# Designing a minibinder against an Exiguobacterium DUF3168 protein

The target was a DUF3168 domain-containing protein from Exiguobacterium, and the sequence used may represent just one domain of it.

Target sequence: MNGILYELQVALLMRLKALVGVPVFDYVAKGTALPYVTIGEYTGVLFDAKDFDGLEPTVTLHAWSEAKGKAEAMKLLAKMEDALRDPLPLREGHSVIVQRPEFQTVLQEGTNITSYSGDVNTYHGVLRVRFKIIKGVI

The site combined a helix near the amino terminus, an exposed strand and the neighbouring loops. The binder was an 84-residue miniprotein.

Starting binder: GLTKADVLRIADELIERQIRYVRRRGYRRLRFEILFYPDGTVIIDFFAKFTDDPDEPWELIREVYLDMPTGELEDVLEKIRRES

Structure prediction before any mutation:
């Protein structure tokens, strides 16, 4: 039986690939063309397990854009948020009982003046989503 | 090598084991973090607390290092399953 984090990533990839309209990756090879979305970091907390058998992960999602200005990154964040409005169906009987955005922003990751400090003219959207997931029993 | 999907399978196995450990030791709360580094290093940290008191500091109870370029999923899982 696959666990909660693996199945959460499978469901995230499937939902985002279907609805966001740009490539969605869990790993990105160097030189991959922008724009795209990635599934990033995982953190989580568990309650006292006496009455609750599950996990409360937080997943960080990223949108990357080379367009001039923030508009493309903002549109990608909106599409990601819309795509994740309804709870994800997880395999193995895991059940999502909370799924909500916790934080979002758009950052400029460089300047148009020089390539001295890395990726120039890149906009980076960040969406962090909080989950509560009950582990499947069957 | 380990893929990101492999790392999540490993993390799920570790989480199940840490849940049993914290229950046995009387911890009330468990927290984890999975950090991916550009060189392919992965650090999986587990923290626990005995109470719900927000002022109680988290105690690091386990830290696991994975090397995505050289690791093999079944070898890592077998090692985790043998360790108590």
């Amino acid at each position: 039986m696959n666990g909660i984090l693996y199945e959460l990533q499978v469901a995230l990839l499937m939902r985002l690939k279907a609805l966001v309209g740009v490539p969605v990756f869990d790993y990105v090879a160097k030189g991959t063309a922008l724009p795209y979305v990635t599934i990033g970091e995982y953190t989580g907390v568990l309650f006292d397990a006496k009455d609750f058998d599950g996990l409360e992960p937080t997943v960080t999602l990223h949108a990357w854009s080379e367009a001039k200005g923030k508009a493309e990154a903002m549109k990608l964040l909106a599409k990601m948020e819309d795509a994740l409005r309804d709870p994800l169906p997880l395999r193995e009987g895991h059940s999502v009982i909370v799924q909500r955005p916790e934080f979002q922003t758009v950052l400029q990751e460089g300047t148009n003046i020089t390539s001295y400090s890395g990726d120039v003219n890149t906009y980076h959207g960040v969406l962090r989503v909080r989950f509560k997931i009950i582990k499947g029993v069957i | 090598g380990l893929t990101k999907a492999d790392v999540l399978r490993i993390a799920d196995e570790l989480i199940e084991r840490q849940i049993r450990y914290v229950r046995r030791r009387g911890y009330r709360r468990l927290r984890f973090e999975i950090l991916f580094y550009p060189d392919g290093t992965v650090i999986i940290d587990f923290f626990a607390k005995f109470t719900d008191d927000p002022d109680e500091p988290w105690e690091l109870i386990r830290e696991v290092y994975l090397d995505m370029p050289t690791g093999e999923l079944e070898d890592v899982l077998e090692k985790i399953r043998r360790e108590s």

All structures and binding outcomes described here were computed, and none was measured in an assay.

Initially, the binder's first helix lay against target Leu5 and Tyr6, while its first strand paired with the target backbone at Tyr42, Gly44 and Leu46. Every change was made in the binder, and each design was built on the running best and compared with it.

## Leu30Ile and Arg31His

In the binder's first strand, Leu30 packed against target Leu46 and paired with its backbone, while Arg31 rested on target Val45. Replacing them with isoleucine and histidine gave a predicted loss, and the starting design remained the running best. Both contacts survived, and His31 added a hydrogen bond to the backbone of target Gly44, so the contacts did not explain the result.

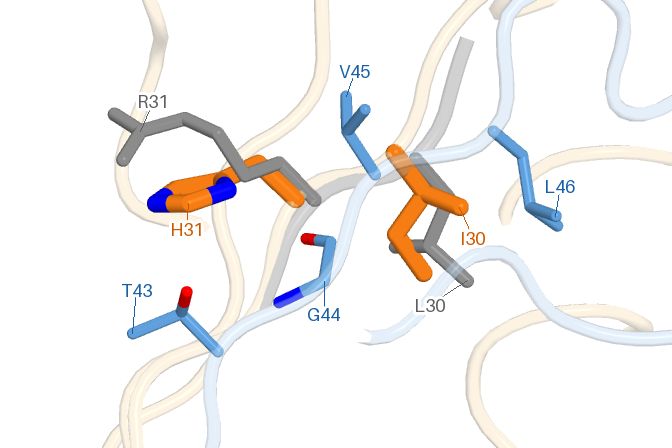
Leu30Ile and Arg31His beside target Gly44, Val45 and Leu46, with old side chains gray, new ones orange and target residues blue, as in all close-ups. These views use one predicted model apiece and draw its polar contacts as dashes; the description keeps to bonds found in a majority of the models.

## Leu8Met

Leu8, in the binder's first helix, sat among target Leu5, Tyr6, Gln9 and Tyr42. With methionine there, the design was expected to be a stronger binder and became the running best. Met8 kept the same neighbours, while binder Arg23 picked up target Lys50 and binder Leu35 reached target Glu41. An unbranched, flexible side chain may have fitted this pocket more comfortably, letting the rest of the binder settle.

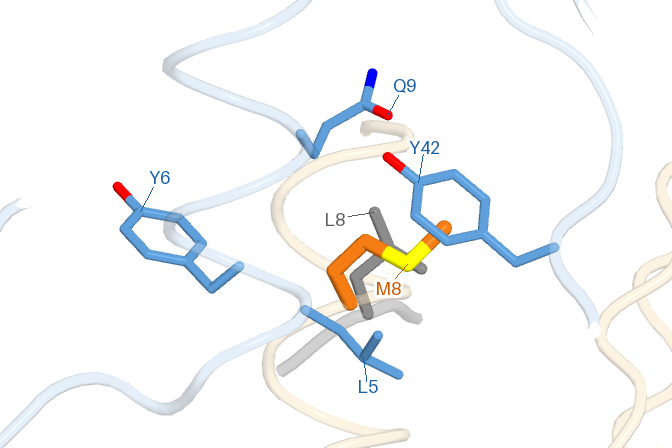
Leu8Met among target Leu5, Tyr6, Gln9 and Tyr42.

## Met8Tyr and Arg9Glu

Met8 occupied that pocket, and the adjacent Arg9 lay on target Tyr6, hydrogen-bonding to it and to target Asn2. Tyrosine and glutamate at these positions brought a large predicted loss and were dropped. No reliable pose emerged. A rigid ring may have crowded the pocket, although the accompanying charge reversal could also have been responsible.

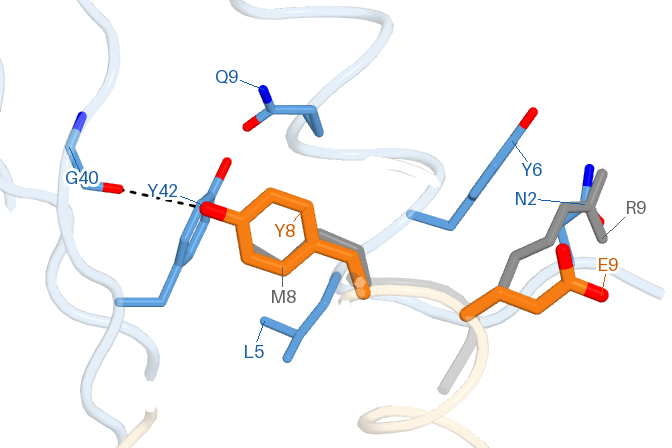
Met8Tyr and Arg9Glu near target Asn2, Leu5, Tyr6, Gln9 and Tyr42.

## Ile15Leu and Arg17His

Further along the binder helix, Ile15 touched target Leu5 and Leu55, whereas Arg17 had no consistent partner. The design carrying leucine and histidine was predicted to bind more tightly, and both changes were carried forward. Leu15 retained only target Leu55, His17 stayed clear of the interface, and the salt bridge from binder Glu16 to target Lys135 disappeared. The contacts offered no explanation; leucine's greater preference for helices may have helped, but neither change was tested alone.

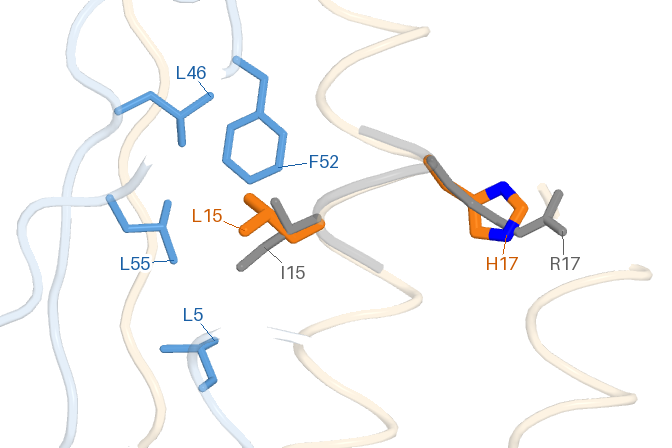
Ile15Leu and Arg17His, with target Leu5, Leu46, Phe52 and Leu55.

## Lys4Glu, Arg9Tyr and Leu15Ser

All three positions lay in the binder's first helix. Lys4 packed against target Asp26 and hydrogen-bonded to the backbone there and at Ile39; Arg9 rested on target Tyr6, and Leu15 on target Leu55. The triple change was expected to make a much weaker binder and was discarded.

Glu4 lost the hydrogen bonds and put a negative charge beside target Asp26. Tyr9 still touched target Tyr6, Ser15 exchanged target Leu55 for Leu46, and binder Phe36 lost contact with target Gly40. Charge repulsion and a small polar residue in a hydrophobic patch were both plausible causes.

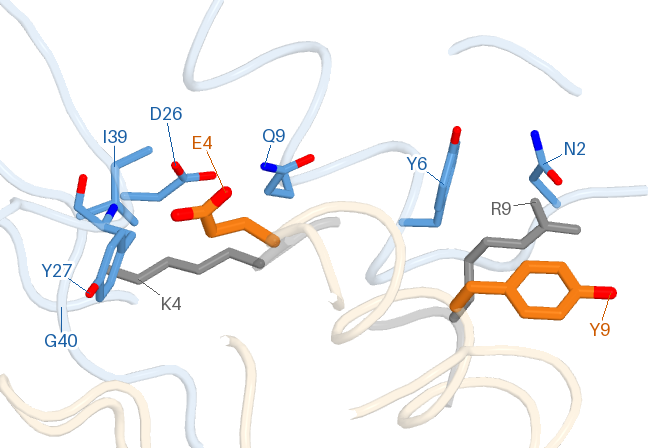
Lys4Glu and Arg9Tyr near target Tyr6, Asp26 and Ile39.

## Asp12Thr

Binder Asp12 lay against target Gly3 and Leu5 and hydrogen-bonded to the backbone of Leu5 and Tyr6. Threonine in its place produced a large predicted loss, leaving the running best unchanged. The complex could not be modelled with confidence. The first turn of a helix exposes backbone amides that a carboxylate caps well, and a shorter, neutral side chain probably could not do that job.

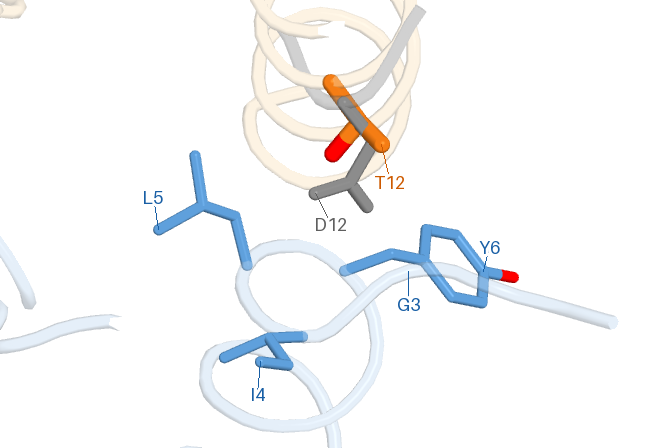
Asp12Thr beside target Gly3, Ile4, Leu5 and Tyr6.

## Asp12Phe

The same aspartate, with its hydrogen bonds to target Leu5 and Tyr6, was next changed to phenylalanine. This design was predicted to bind far more weakly and was not kept. It too lacked a dependable pose. The ring had no conventional hydrogen-bond acceptor, and extra hydrophobic surface apparently could not compensate.

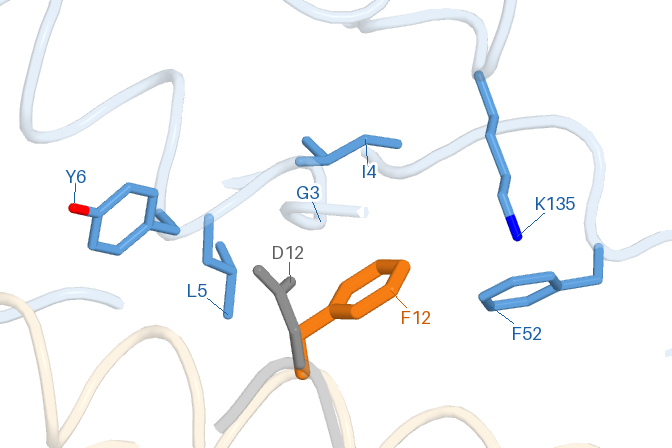
Asp12Phe with target Gly3, Leu5, Tyr6, Phe52 and Lys135.

## Thr3Tyr and Ala11Trp

Thr3, in the binder's opening loop, only grazed target Asp26, and helical Ala11 made slight contact with target Leu5. Enlarging them to tyrosine and tryptophan led to a large predicted loss, so neither was retained. Tyr3 found no steady partner, while Trp11 packed on target Leu5 and Leu55. Binder Met8 lost target Gln9, and binder Asp12 lost its hold on target Leu5, gaining a hydrogen bond to the Gly3 backbone. The indole may have wedged the helices apart, disturbing more useful contacts than it made.

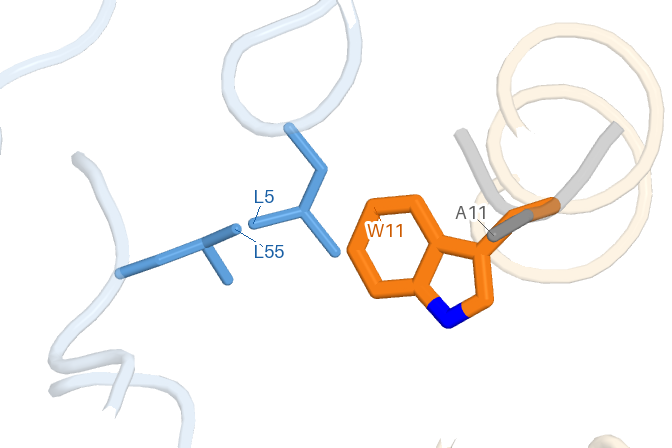
Ala11Trp beside target Leu5 and Leu55.

## Asp12Val

Here valine replaced the binder aspartate that capped the target helix at Leu5 and Tyr6. A much weaker binder was expected, and the running best stood. Again the binder could not be placed reliably. Polar, aromatic and small aliphatic replacements had fared alike, suggesting that the carboxylate mattered more than size.

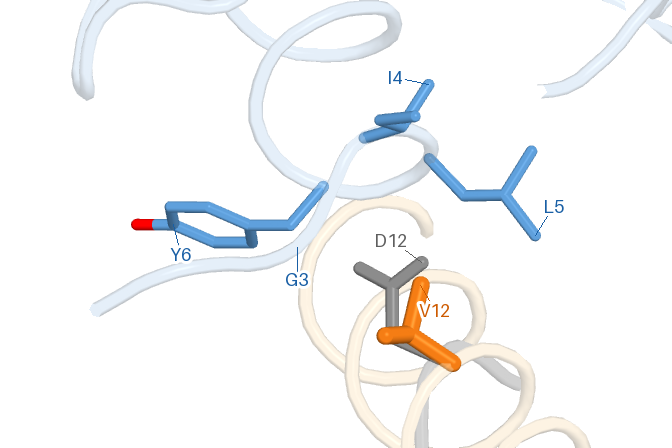
Asp12Val, laid onto the earlier design's pose, beside target Gly3, Ile4, Leu5 and Tyr6.

## Ile19Val and Ile34Ser

Ile19, in the binder helix, packed against target Leu46 and Phe52. Ile34, in the strand, lay on target Tyr42 and paired with its backbone. Shrinking them to valine and serine gave a large predicted loss, and both were dropped.

Val19 kept its partners. Ser34 preserved the pairing and added a hydrogen bond to the backbone of target Tyr42, but no longer packed against that residue. Elsewhere, binder Asp12 bonded to the backbone of target Ile4, and the salt bridge from binder Glu16 to target Lys135 returned. The added polar contacts probably could not repay the lost hydrophobic burial, though the two changes were not separated.

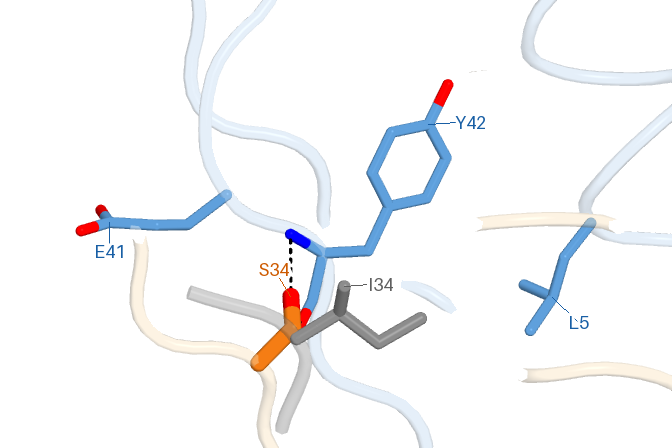
Ile34Ser near target Leu5, Glu41 and Tyr42.

## Lys4Glu, Arg31Phe and Gly40Asn

Binder Lys4 engaged target Asp26 and Ile39, Arg31 brushed target Gly44 and Val45, and Gly40, in the binder's second strand, lightly touched target Tyr27. With all three changed, the design was predicted to bind much more weakly and was set aside. Phe31 packed on target Thr43, and Asn40 both touched and hydrogen-bonded to target Tyr27. Glu4 stayed against target Asp26 but again lost its hydrogen bonds, making it a likely contributor, although it was never tested alone.

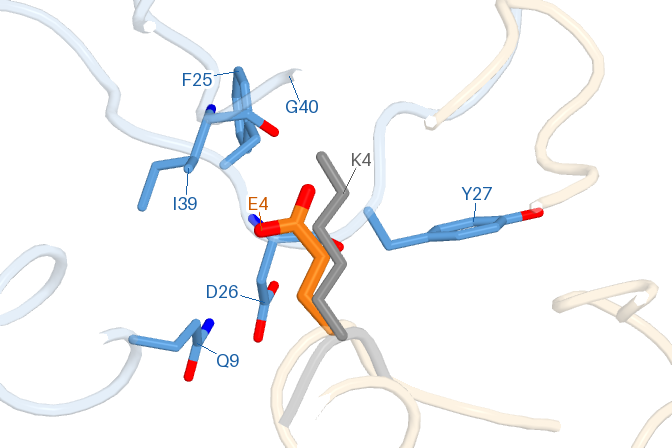
Lys4Glu near target Asp26, Tyr27 and Ile39.

## Arg9Gln, Met68Arg and Pro69Phe

Binder Arg9 rested on target Tyr6, while Met68 and Pro69, in a binder loop, had no lasting contact with the target. Together these changes gave a predicted gain, and the design became the running best.

Arg68 formed a salt bridge with target Asp26 and hydrogen-bonded to its backbone, and Phe69 packed on target Tyr27. Gln9 scarcely touched target Tyr6, and binder Lys4 gave up one hydrogen bond to Asp26. The loop had probably extended the interface by matching an acid with a base and one ring with another, but no single change could be credited.

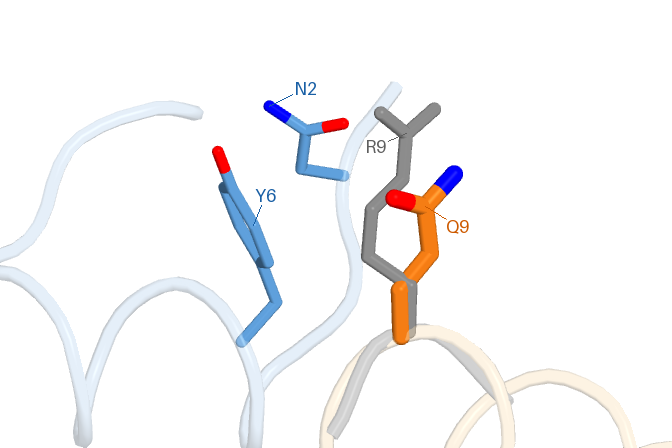
Arg9Gln near target Asn2 and Tyr6.

## Ile34Trp

Binder Ile34 still packed on target Tyr42 and paired with its backbone. Tryptophan there was expected to give a far weaker binder and was not carried forward. No trustworthy pose was obtained, perhaps because the indole was too bulky to let the strands meet. Taken with the serine design, this suggested a need for a medium-sized hydrophobic residue.

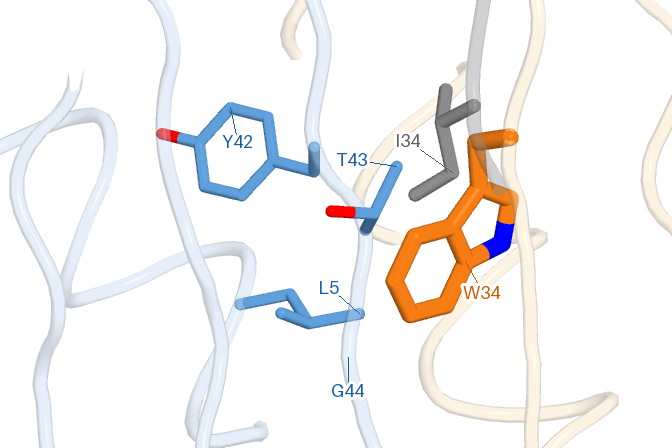
Ile34Trp beside target Leu5, Tyr42, Thr43 and Gly44.

## Arg28Gly

Arg28, early in the binder's first strand, by now only skimmed target Asp48, Ala49 and Lys50. Removing its side chain left predicted binding essentially unchanged, and the running best kept its arginine. Gly28 just grazed target Ala49. The starting design's salt bridge to target Asp48 had already faded, so there was probably little to lose.

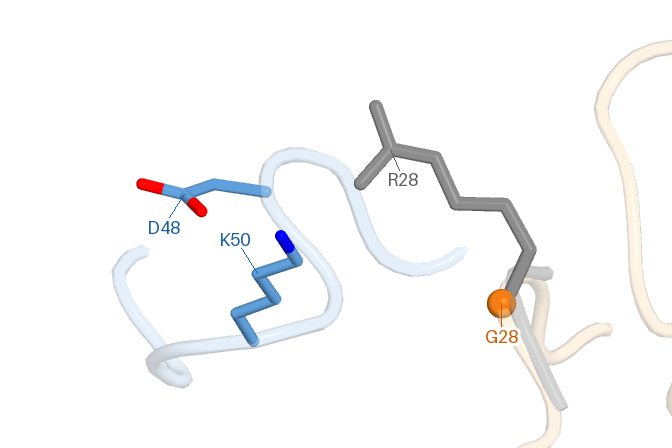
Arg28Gly near target Asp48 and Lys50.

## Arg23Trp, Arg29Met and Arg31Thr

Arg23, in the binder helix, hydrogen-bonded to the backbone of target Ala49 and Lys50. In the strand, Arg29 made glancing contacts around target Phe47, and Arg31 lay on target Val45. Replacing all three made no appreciable difference to predicted binding, so the running best stayed.

Trp23, Met29 and Thr31 packed on target Lys50, Phe47 and Val45, respectively. Binder Arg28 and Pro38 gained backbone hydrogen bonds with target Asp48 and Tyr27, and binder Lys4 reached target Gln9, while binder Leu30 stopped packing on target Leu46. These positions were either tolerant, or their gains and losses cancelled.

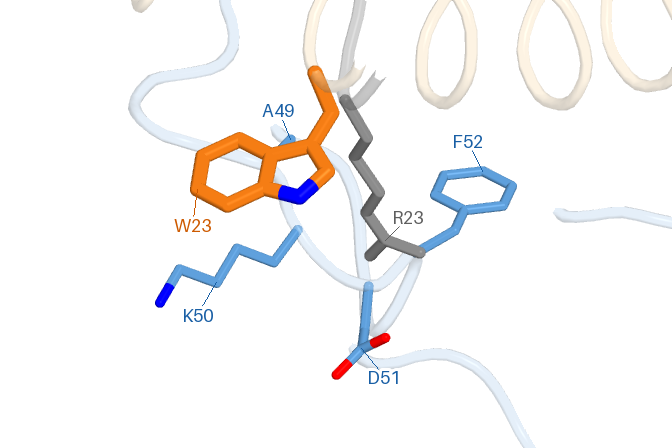
Arg23Trp beside target Ala49, Lys50, Asp51 and Phe52.

## Met8Phe and Phe69Ile

Binder Met8 sat among target Leu5, Tyr6, Gln9 and Tyr42, and binder Phe69 lay on target Tyr27. Phenylalanine and isoleucine at these positions resulted in a large predicted loss, and neither was kept.

Phe8 retained the pocket's neighbours, but Ile69 hardly reached target Tyr27, and binder Arg68 lost both its salt bridge and its hydrogen bond to target Asp26. Small additions from binder Gln9 and Asp12, and a rearranged hydrogen bond at Lys4, did not appear to compensate. The loop may have lost its anchor, the ring at position 8 may have shifted the helix, or both.

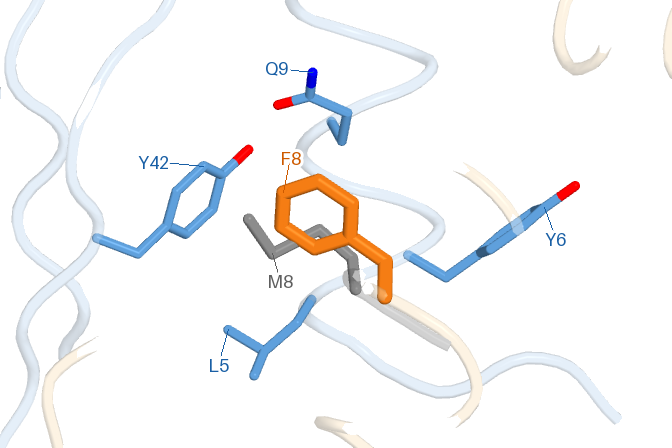
Met8Phe among target Leu5, Tyr6, Gln9 and Tyr42.

## The final design

The best design overall carried Leu8Met, Arg9Gln, Ile15Leu, Arg17His, Met68Arg and Pro69Phe. It was predicted to bind far more tightly than the starting design, with a confidently modelled interface.

Final binder: GLTKADVMQIADELLEHQIRYVRRRGYRRLRFEILFYPDGTVIIDFFAKFTDDPDEPWELIREVYLDRFTGELEDVLEKIRRES

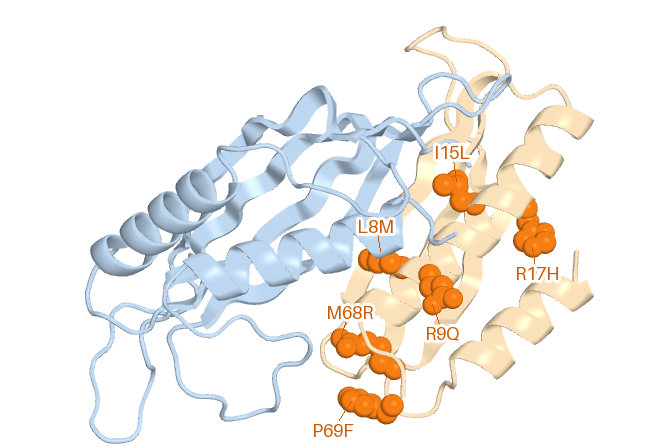
The final complex, with the target pale blue, the binder pale orange and the side chains that differ from the start shown as orange spheres.

## What this target wants from a binder

The predictions most clearly favored aspartate at binder position 12, capping the target helix at Leu5 and Tyr6. Beside it, they favored flexible methionine at position 8; both designs with a ring there fared much worse, though each carried another change. The best design also had a small residue at 11 and aliphatic residues at 15 and 19, facing target Leu55, Leu46 and Phe52.

Along the target strand, the modelled interface rested on backbone pairing by binder Leu30, Phe32 and Ile34. Phe32, never varied, packed broadly from target Leu5 to Leu55, and position 34 appeared to need a medium-sized hydrophobic side chain against target Tyr42. Around target Asp26 and Tyr27, the predictions favored positive charges at binder positions 4 and 68 and an aromatic ring at 69, on the evidence of combined changes. Binder position 28 could do without a side chain, and 23, 29 and 31 tolerated one joint replacement.

The predictions argued against removing the capping carboxylate, placing an acid beside target Asp26, putting tryptophan at binder position 11 or 34, and trading buried hydrophobic side chains for serine.